# Designing a minibinder against a Virgibacillus SLAP domain-containing protein

The target is a SLAP domain-containing protein from Virgibacillus.

Target sequence: MKQKLQFEPAWDKTISKRDRREIEQTFDSLISLPKSGIHFSLLRQAKNYQNSLLLTVLIHNRNSEPFVFDNPVLQYRMDDLIFARHAFVFSYTIPKKTSLPWTFIFPAGTYTEQATRLQGKLEIAARLA

Starting binder: MKYLFKLKPEKDGMTLSVEANNVKGTAFIEKDYEEIAKAVVEKYDGKELTEEELKELKKAVEEKYEEYEKSGFPSLILLFSDIARAIEKVLAAN

Folding the sequences together gives this model.
Amino acid sequence: MKQKLQFEPAWDKTISKRDRREIEQTFDSLISLPKSGIHFSLLRQAKNYQNSLLLTVLIHNRNSEPFVFDNPVLQYRMDDLIFARHAFVFSYTIPKKTSLPWTFIFPAGTYTEQATRLQGKLEIAARLA
Amino acid sequence: MKYLFKLKPEKDGMTLSVEANNVKGTAFIEKDYEEIAKAVVEKYDGKELTEEELKELKKAVEEKYEEYEKSGFPSLILLFSDIARAIEKVLAAN
């Protein structure tokens, strides 16, 4: 089954042609992703006026089944260095073989300044059982 | 104190500025999202605002920021964040 790019209705209603094109281009360039699992592709990194770190990503569900996010802990990491970690209020079911753009906001104090200079990888954090 | 508020047309959008006592805050509003920003800020264009009026504008801008934060839509999140930052810069100088 072919991967699909999906936008939330609020995005579809208001997104500019330029912003949509940039997301579509990133989606088209990511055909080399693994054939299963949950992956994140970085679209944009910014800081807001409250010094929170905004990571805009494509969330890829590469599985043949829907994936349920239920208030995940996400981390932004390069090798052994964790640049940012935060528990998000985010409840969403991503359909099978679907990519969705979203922005995760890491409050001040949850990320290191390395996060603003180095490109890490966003991932679901492992839980200690 | 009086805060001079202006929206200046640009080739690819507009520049919002607020200024007092040689402190100036600015934000660039890209053309594709101008009308959404204007719905909040246009009535202040060309006016000298009191501190209370500027705080009222800041609150309206922050309400829009919070609205778009929930949507995860980065261009609108950052648009209202940049406007809030420009206002905060000149308020903090007092």

Every structure and binding outcome described here is a computational prediction, not a measurement.

## Tyr33Thr, Lys70Phe and Ser81Phe

Q: In the binder, loop residue Tyr33 hydrogen-bonds to target Ser16 and Asp19, Lys70 grazes target Trp102, and Ser81 hydrogen-bonds to the backbone of target Tyr49. What happens with Tyr33Thr, Lys70Phe and Ser81Phe together?

A: The design ranks far worse and cannot be placed reliably on the target. Threonine may be too short and phenylalanine at 81 too bulky, but their effects cannot be separated.

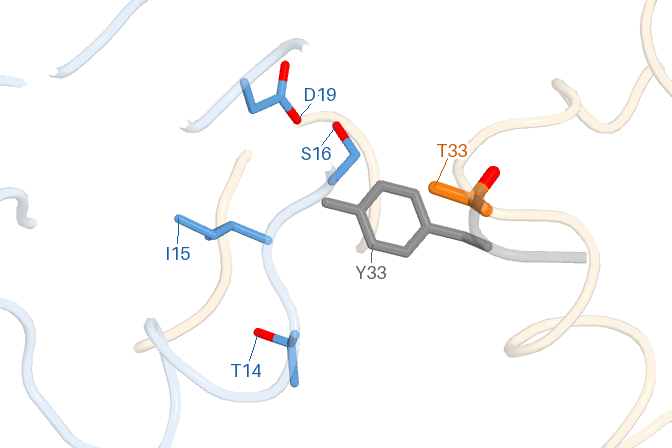
Tyr33Thr beside target Thr14, Ile15, Ser16 and Asp19, with the old side chain gray, the new one orange and target residues blue. Dashes in these pictures mark polar contacts in a single prediction; some don't hold up in repeat predictions, and the text doesn't count them.

## Glu88His

Q: Binder Glu88, in the third helix, only brushes target Tyr49. What does Glu88His do?

A: Predicted affinity is about unchanged, and the substitution is not kept. Histidine makes no lasting target contact, suggesting a peripheral position.

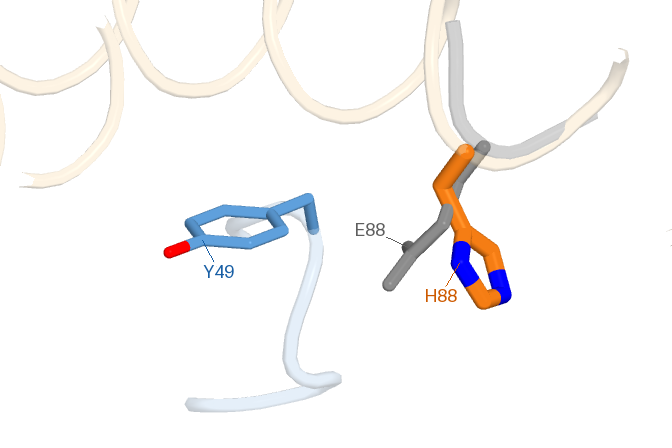
Glu88His near target Tyr49.

## Leu76Met and Arg85Gln

Q: In the same helix, Leu76 grazes target Thr14, while Arg85 lies against target Tyr49 and hydrogen-bonds to the backbone of Lys47 and Asn48. How do Leu76Met and Arg85Gln fare?

A: The pair is expected to hurt. Met76 has no persistent contact, and Gln85 still touches Tyr49 but loses the backbone bonds, perhaps because it lacks arginine's reach.

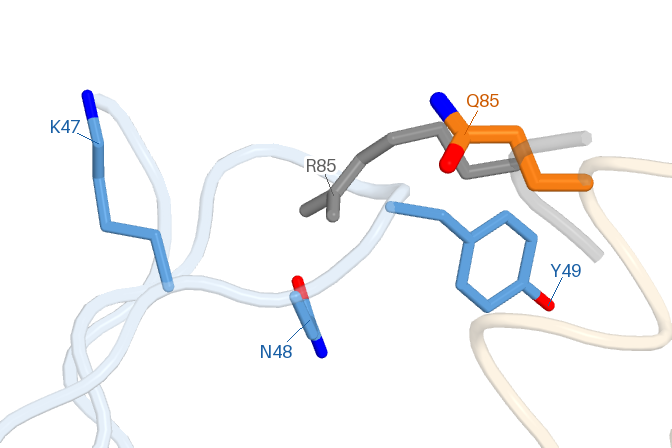
Arg85Gln with target Lys47, Asn48 and Tyr49.

## Glu69Leu

Q: Binder Glu69, in the second helix, rests against target Ile105. What comes of Glu69Leu?

A: It ranks about the same, so the starting design stays. Leucine also meets Ile105, but binder Gly72 loses its backbone-to-backbone bond with target Thr103, possibly offsetting any hydrophobic gain.

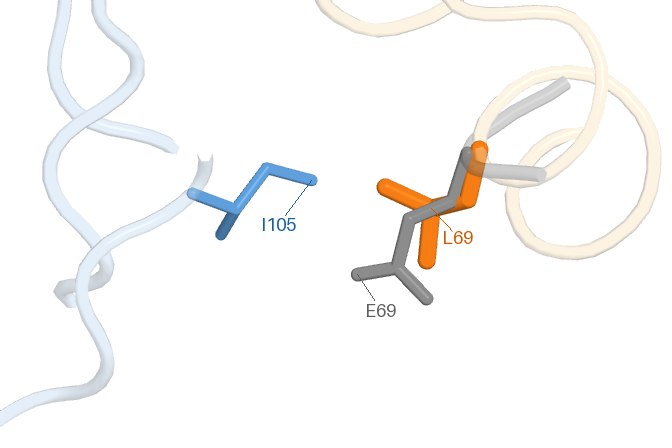
Glu69Leu beside target Ile105.

## Tyr33Asp, Phe73Asn and Ser81Asp

Q: Binder Tyr33 bonds to target Ser16 and Asp19, loop residue Phe73 nestles against target Trp11, Thr14 and Ile15, and Ser81 meets target Asn48 and Tyr49. What follows from Tyr33Asp, Phe73Asn and Ser81Asp?

A: This design is predicted to bind worse. Asp81 preserves serine's contacts, but Asp33 only skims Ser16, and Asn73 gives up Ile15 while hydrogen-bonding to Thr14. Small polar groups probably cover this surface less well than aromatic rings.

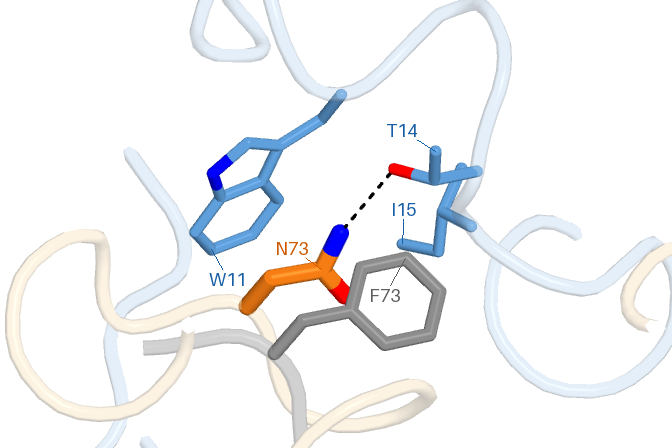
Phe73Asn with target Trp11, Thr14 and Ile15.

## Asn21Asp and Glu30Asp

Q: Binder Asn21 sits in a loop without regular target contact. Glu30, on the third strand, forms a salt bridge with target Arg18 but lies near the like-charged target Asp19. What do Asn21Asp and Glu30Asp bring?

A: Predicted affinity increases, making this the best design so far. Asp30 keeps the bridge without approaching Asp19, and binder Asp32 now pairs with Arg18 too. Reduced repulsion is a plausible reason, though Asp21, still without a contact, could contribute indirectly.

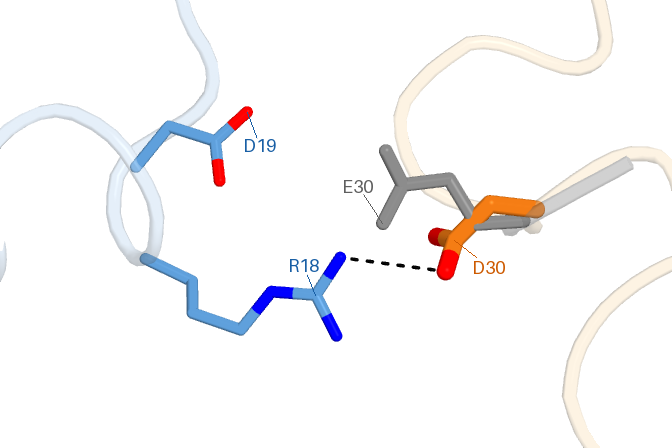
Glu30Asp with target Arg18 and Asp19.

## Ile36Val, Glu62Arg and Ser75Lys

Q: Binder Ile36, in the first helix, brushes target Thr14. Glu62, in the second, hydrogen-bonds to target Tyr49, and Ser75, in the third, to target Asp19 and Arg44. How do Ile36Val, Glu62Arg and Ser75Lys compare?

A: They rank worse than the best design so far. Val36 loses touch and Arg62 only grazes Tyr49. Lys75 forms a salt bridge with Asp19 but brings positive charge close to Arg44, so a neutral hydroxyl may suit this mixed-charge spot better.

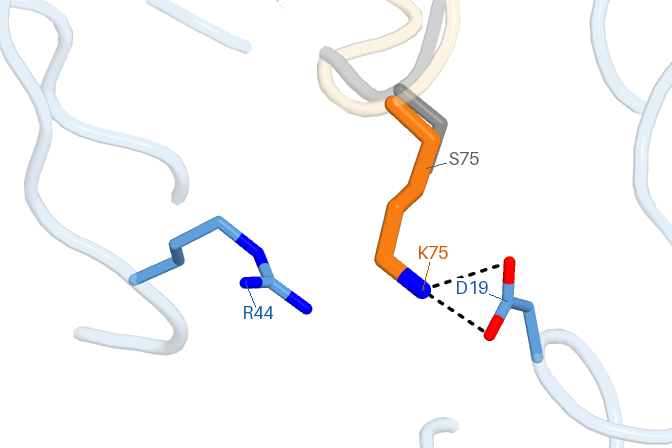
Ser75Lys with target Asp19 and Arg44.

## Asp32Glu

Q: Binder loop residue Asp32 hydrogen-bonds to target Ser16 and pairs with target Arg18. What is the effect of Asp32Glu?

A: It is expected to hurt. Glutamate still touches Ser16 but loses both polar interactions. The charge is unchanged, so the extra methylene probably misplaces the carboxylate.

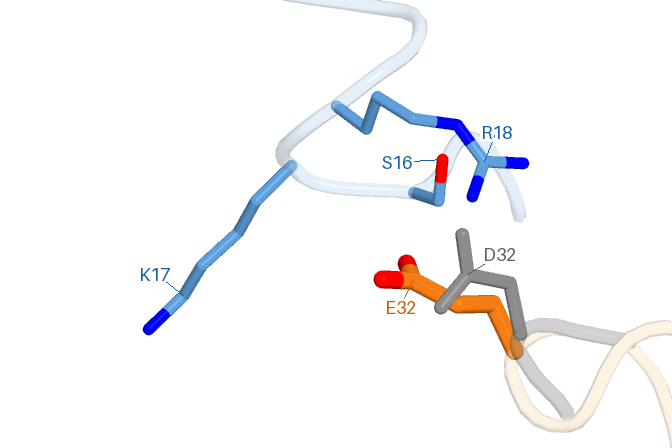
Asp32Glu near target Ser16, Lys17 and Arg18.

## Leu78Asp and Ser81Val

Q: In the binder's third helix, Leu78 lies against target Ala46 and Leu54, while Ser81 touches target Asn48 and bonds to the Tyr49 backbone. What about Leu78Asp with Ser81Val?

A: The design ranks far worse, with no dependable binding arrangement predicted. Putting a charge against a hydrophobic patch is probably costly, and valine lacks serine's hydroxyl. Either could be responsible.

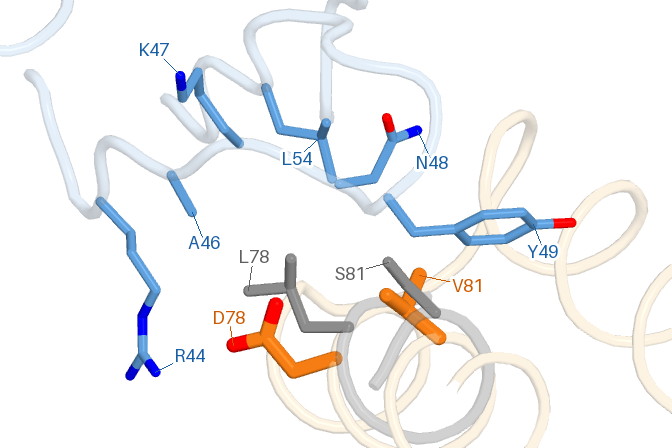
Leu78Asp and Ser81Val with target Arg44, Ala46, Lys47, Asn48, Tyr49 and Leu54.

## Pro74Gly

Q: Binder Pro74 begins the third helix and presses against target Trp11 and Thr56. What does Pro74Gly change?

A: The design is predicted to bind better and becomes the best so far. Gly74 makes a backbone hydrogen bond to target Thr103, while binder Ile36 and Phe73 settle against target Thr14 and Ala10, respectively. Removing proline's ring frees a backbone NH and may allow a closer fit.

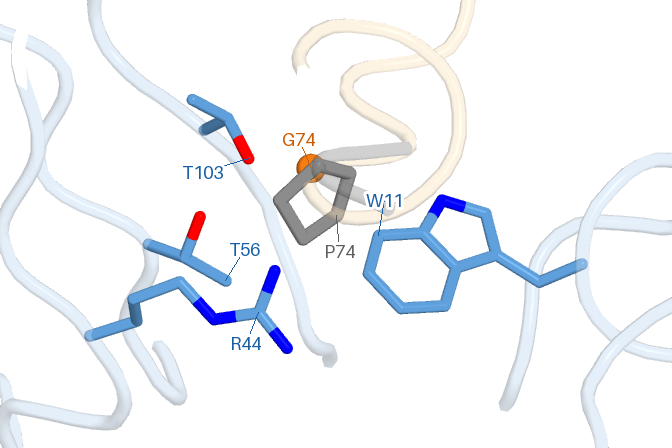
Pro74Gly with target Trp11, Arg44, Thr56 and Thr103.

## Glu62Leu, Gly72Met and Phe73Tyr

Q: Binder Glu62 bonds to target Tyr49, the Gly72 backbone bonds to target Thr103, and Phe73 covers target Ala10, Trp11, Thr14 and Ile15. What results from Glu62Leu, Gly72Met and Phe73Tyr?

A: Predicted affinity decreases sharply. Leu62 loses the hydrogen bond and Tyr73 leaves Ala10. Yet Met72 keeps its bonds and adds contact with target Trp102, and Tyr73 bonds to target Ser16 and Asp19, so the contacts do not readily explain such a large drop.

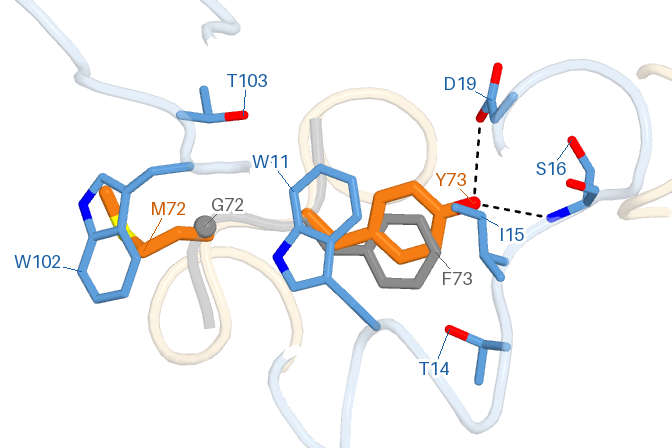
Phe73Tyr and Gly72Met with target Trp11, Thr14, Ile15, Ser16, Asp19, Trp102 and Thr103.

## Tyr33Asn, Phe73Glu and Glu88Met

Q: Binder Tyr33 now lies along target Thr14 to Ser16 and Asp19, Phe73 covers the neighboring patch around target Trp11, and Glu88 touches target Tyr49. How do Tyr33Asn, Phe73Glu and Glu88Met perform?

A: Together they are expected to hurt greatly. Asn33 disengages, Glu73 keeps Trp11 but trades its other packing for hydrogen bonds, and Met88 still meets Tyr49. Losing the aromatic rings is the likely cost.

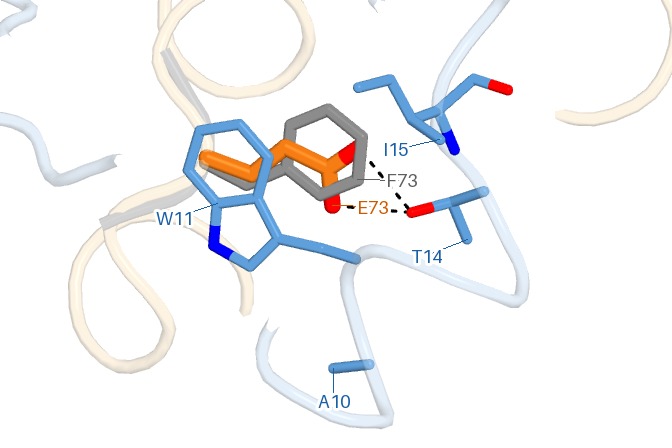
Phe73Glu with target Ala10, Trp11, Thr14 and Ile15.

## Ile77Val

Q: Binder Ile77, in the third helix, fits against target Leu54, Thr103 and Ile105. What does Ile77Val do?

A: Predicted affinity decreases. Valine reaches only Leu54, suggesting that isoleucine's extra carbon helps fill the space against these target strands.

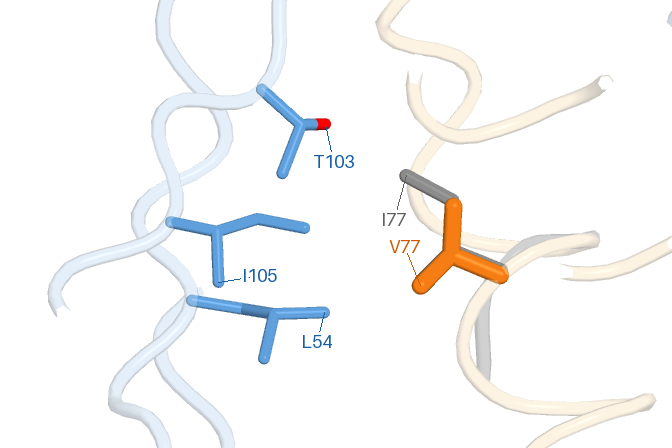
Ile77Val with target Leu54, Thr103 and Ile105.

## Tyr33Asn

Q: Binder Tyr33 rests on target Thr14 and Ile15 and hydrogen-bonds to Ser16 and Asp19. What happens with Tyr33Asn alone?

A: It ranks far worse. Asparagine holds no lasting contact, apparently being too short, and binder Ser75 loses its bond to target Arg44. This substitution could by itself account for the earlier combination's large drop.

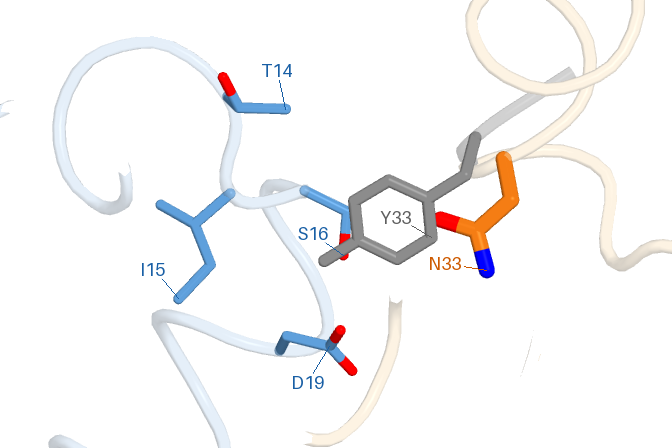
Tyr33Asn with target Thr14, Ile15, Ser16 and Asp19.

## Tyr33Trp

Q: Binder Tyr33 offers that same target segment both a ring and a hydroxyl. How does Tyr33Trp fare?

A: The design is predicted to bind worse, though the loss is smaller than with asparagine. Tryptophan keeps the packing against target Thr14, Ile15 and Ser16 but none of the hydrogen bonds. Both ring and hydroxyl seem to matter.

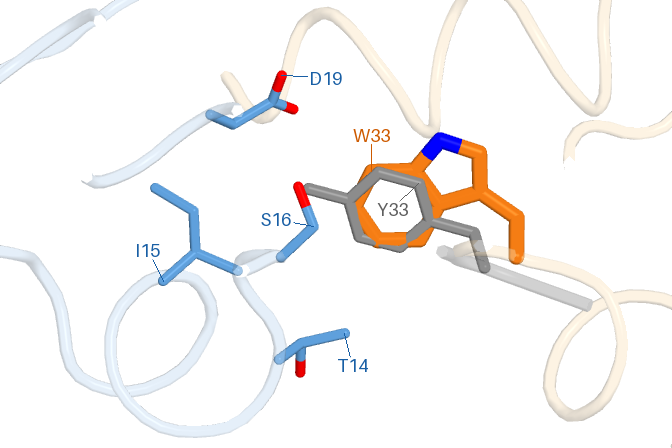
Tyr33Trp with target Thr14, Ile15, Ser16 and Asp19.

## Glu88Gln

Q: Binder Glu88 leans on target Tyr49. What comes of Glu88Gln?

A: Predicted affinity stays roughly level, and glutamate is retained. Glutamine hydrogen-bonds to the Tyr49 backbone, but at the interface's edge such a bond may be worth little more than one to water.

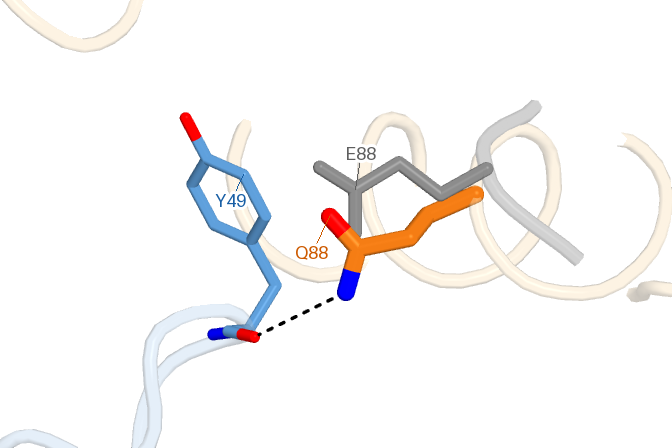
Glu88Gln beside target Tyr49.

## Arg85Val

Q: Binder Arg85 lies against target Tyr49 and bonds to the backbone of target Asn48. What is the effect of Arg85Val?

A: Predicted affinity falls steeply. Valine still touches Tyr49 but cannot make the bond, and binder Glu62 and Leu78 also lose interactions. As with glutamine earlier, arginine's long reach to the backbone seems to be missed, and valine is also less suited to a helix.

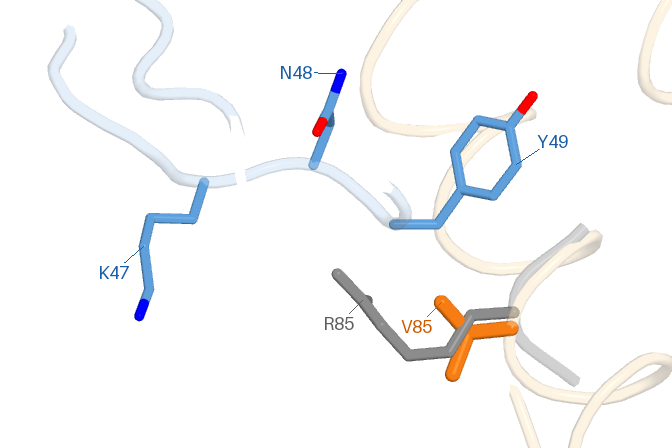
Arg85Val with target Lys47, Asn48 and Tyr49.

## Tyr65His, Glu69Ser and Ala84Leu

Q: In the binder's second helix, Tyr65 bonds to target Asn48 and touches target Tyr49, and Glu69 meets target Ile105. Ala84, in the third, also touches Tyr49. What do Tyr65His, Glu69Ser and Ala84Leu yield?

A: The combination is expected to help and is kept. His65 and Leu84 both lie against Tyr49, while Ser69 only skims Ile105, and the hydrogen bonds from binder positions 62 and 65 disappear. Leucine may cover the tyrosine ring more fully, but the contacts do not settle which substitution helps.

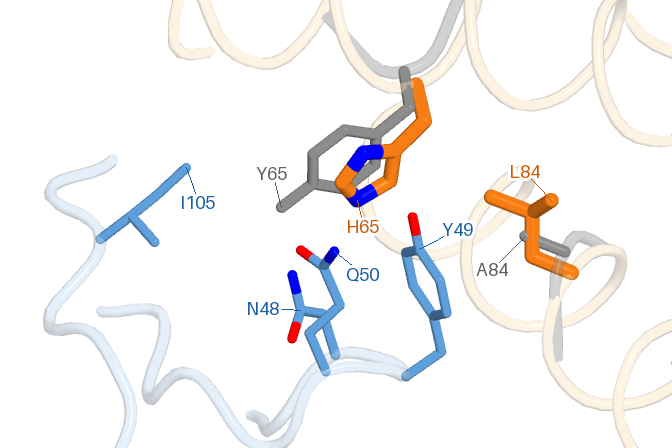
Tyr65His and Ala84Leu with target Asn48, Tyr49, Gln50 and Ile105.

## The resulting design

The best design overall carries Asn21Asp, Glu30Asp, Tyr65His, Glu69Ser, Pro74Gly and Ala84Leu. It ranks far better than the start, and its interface is predicted with confidence.

Final binder: MKYLFKLKPEKDGMTLSVEADNVKGTAFIDKDYEEIAKAVVEKYDGKELTEEELKELKKAVEEKHEEYSKSGFGSLILLFSDILRAIEKVLAAN

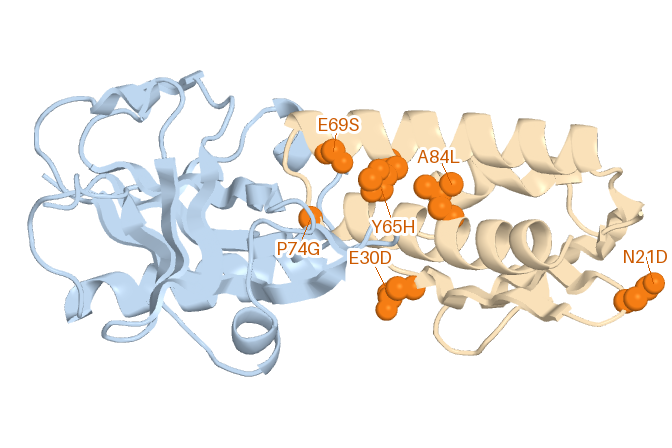
The whole final complex, with the target pale blue, the binder pale orange and side chains that differ from the start as orange spheres.

## What this target wants from a binder

Along target Thr14 to Asp19, the predictions favor tyrosine at binder position 33, supplying both packing and hydrogen bonds. Short acidic side chains at 30 and 32 pair with target Arg18, and neutral Ser75 bonds to target Asp19.

In the center, they favor glycine at binder position 74, whose backbone joins that of Gly72 in bonding to target Thr103. Hydrophobic Phe73 covers target Trp11, while Ile77 and Leu78 meet target Leu54. Around target Asn48 and Tyr49, the favored design has small, polar Ser81 and long Arg85 bonding to the backbone, with His65 and Leu84 against the ring. Position 88 appears tolerant.

The predictions argue against replacing Tyr33 or Arg85, lengthening Asp32 or shortening Ile77. Polar residues at 73, charge at 75 or 78, and hydrophobic residues at 81 also look unfavorable, though these were tried only alongside other substitutions.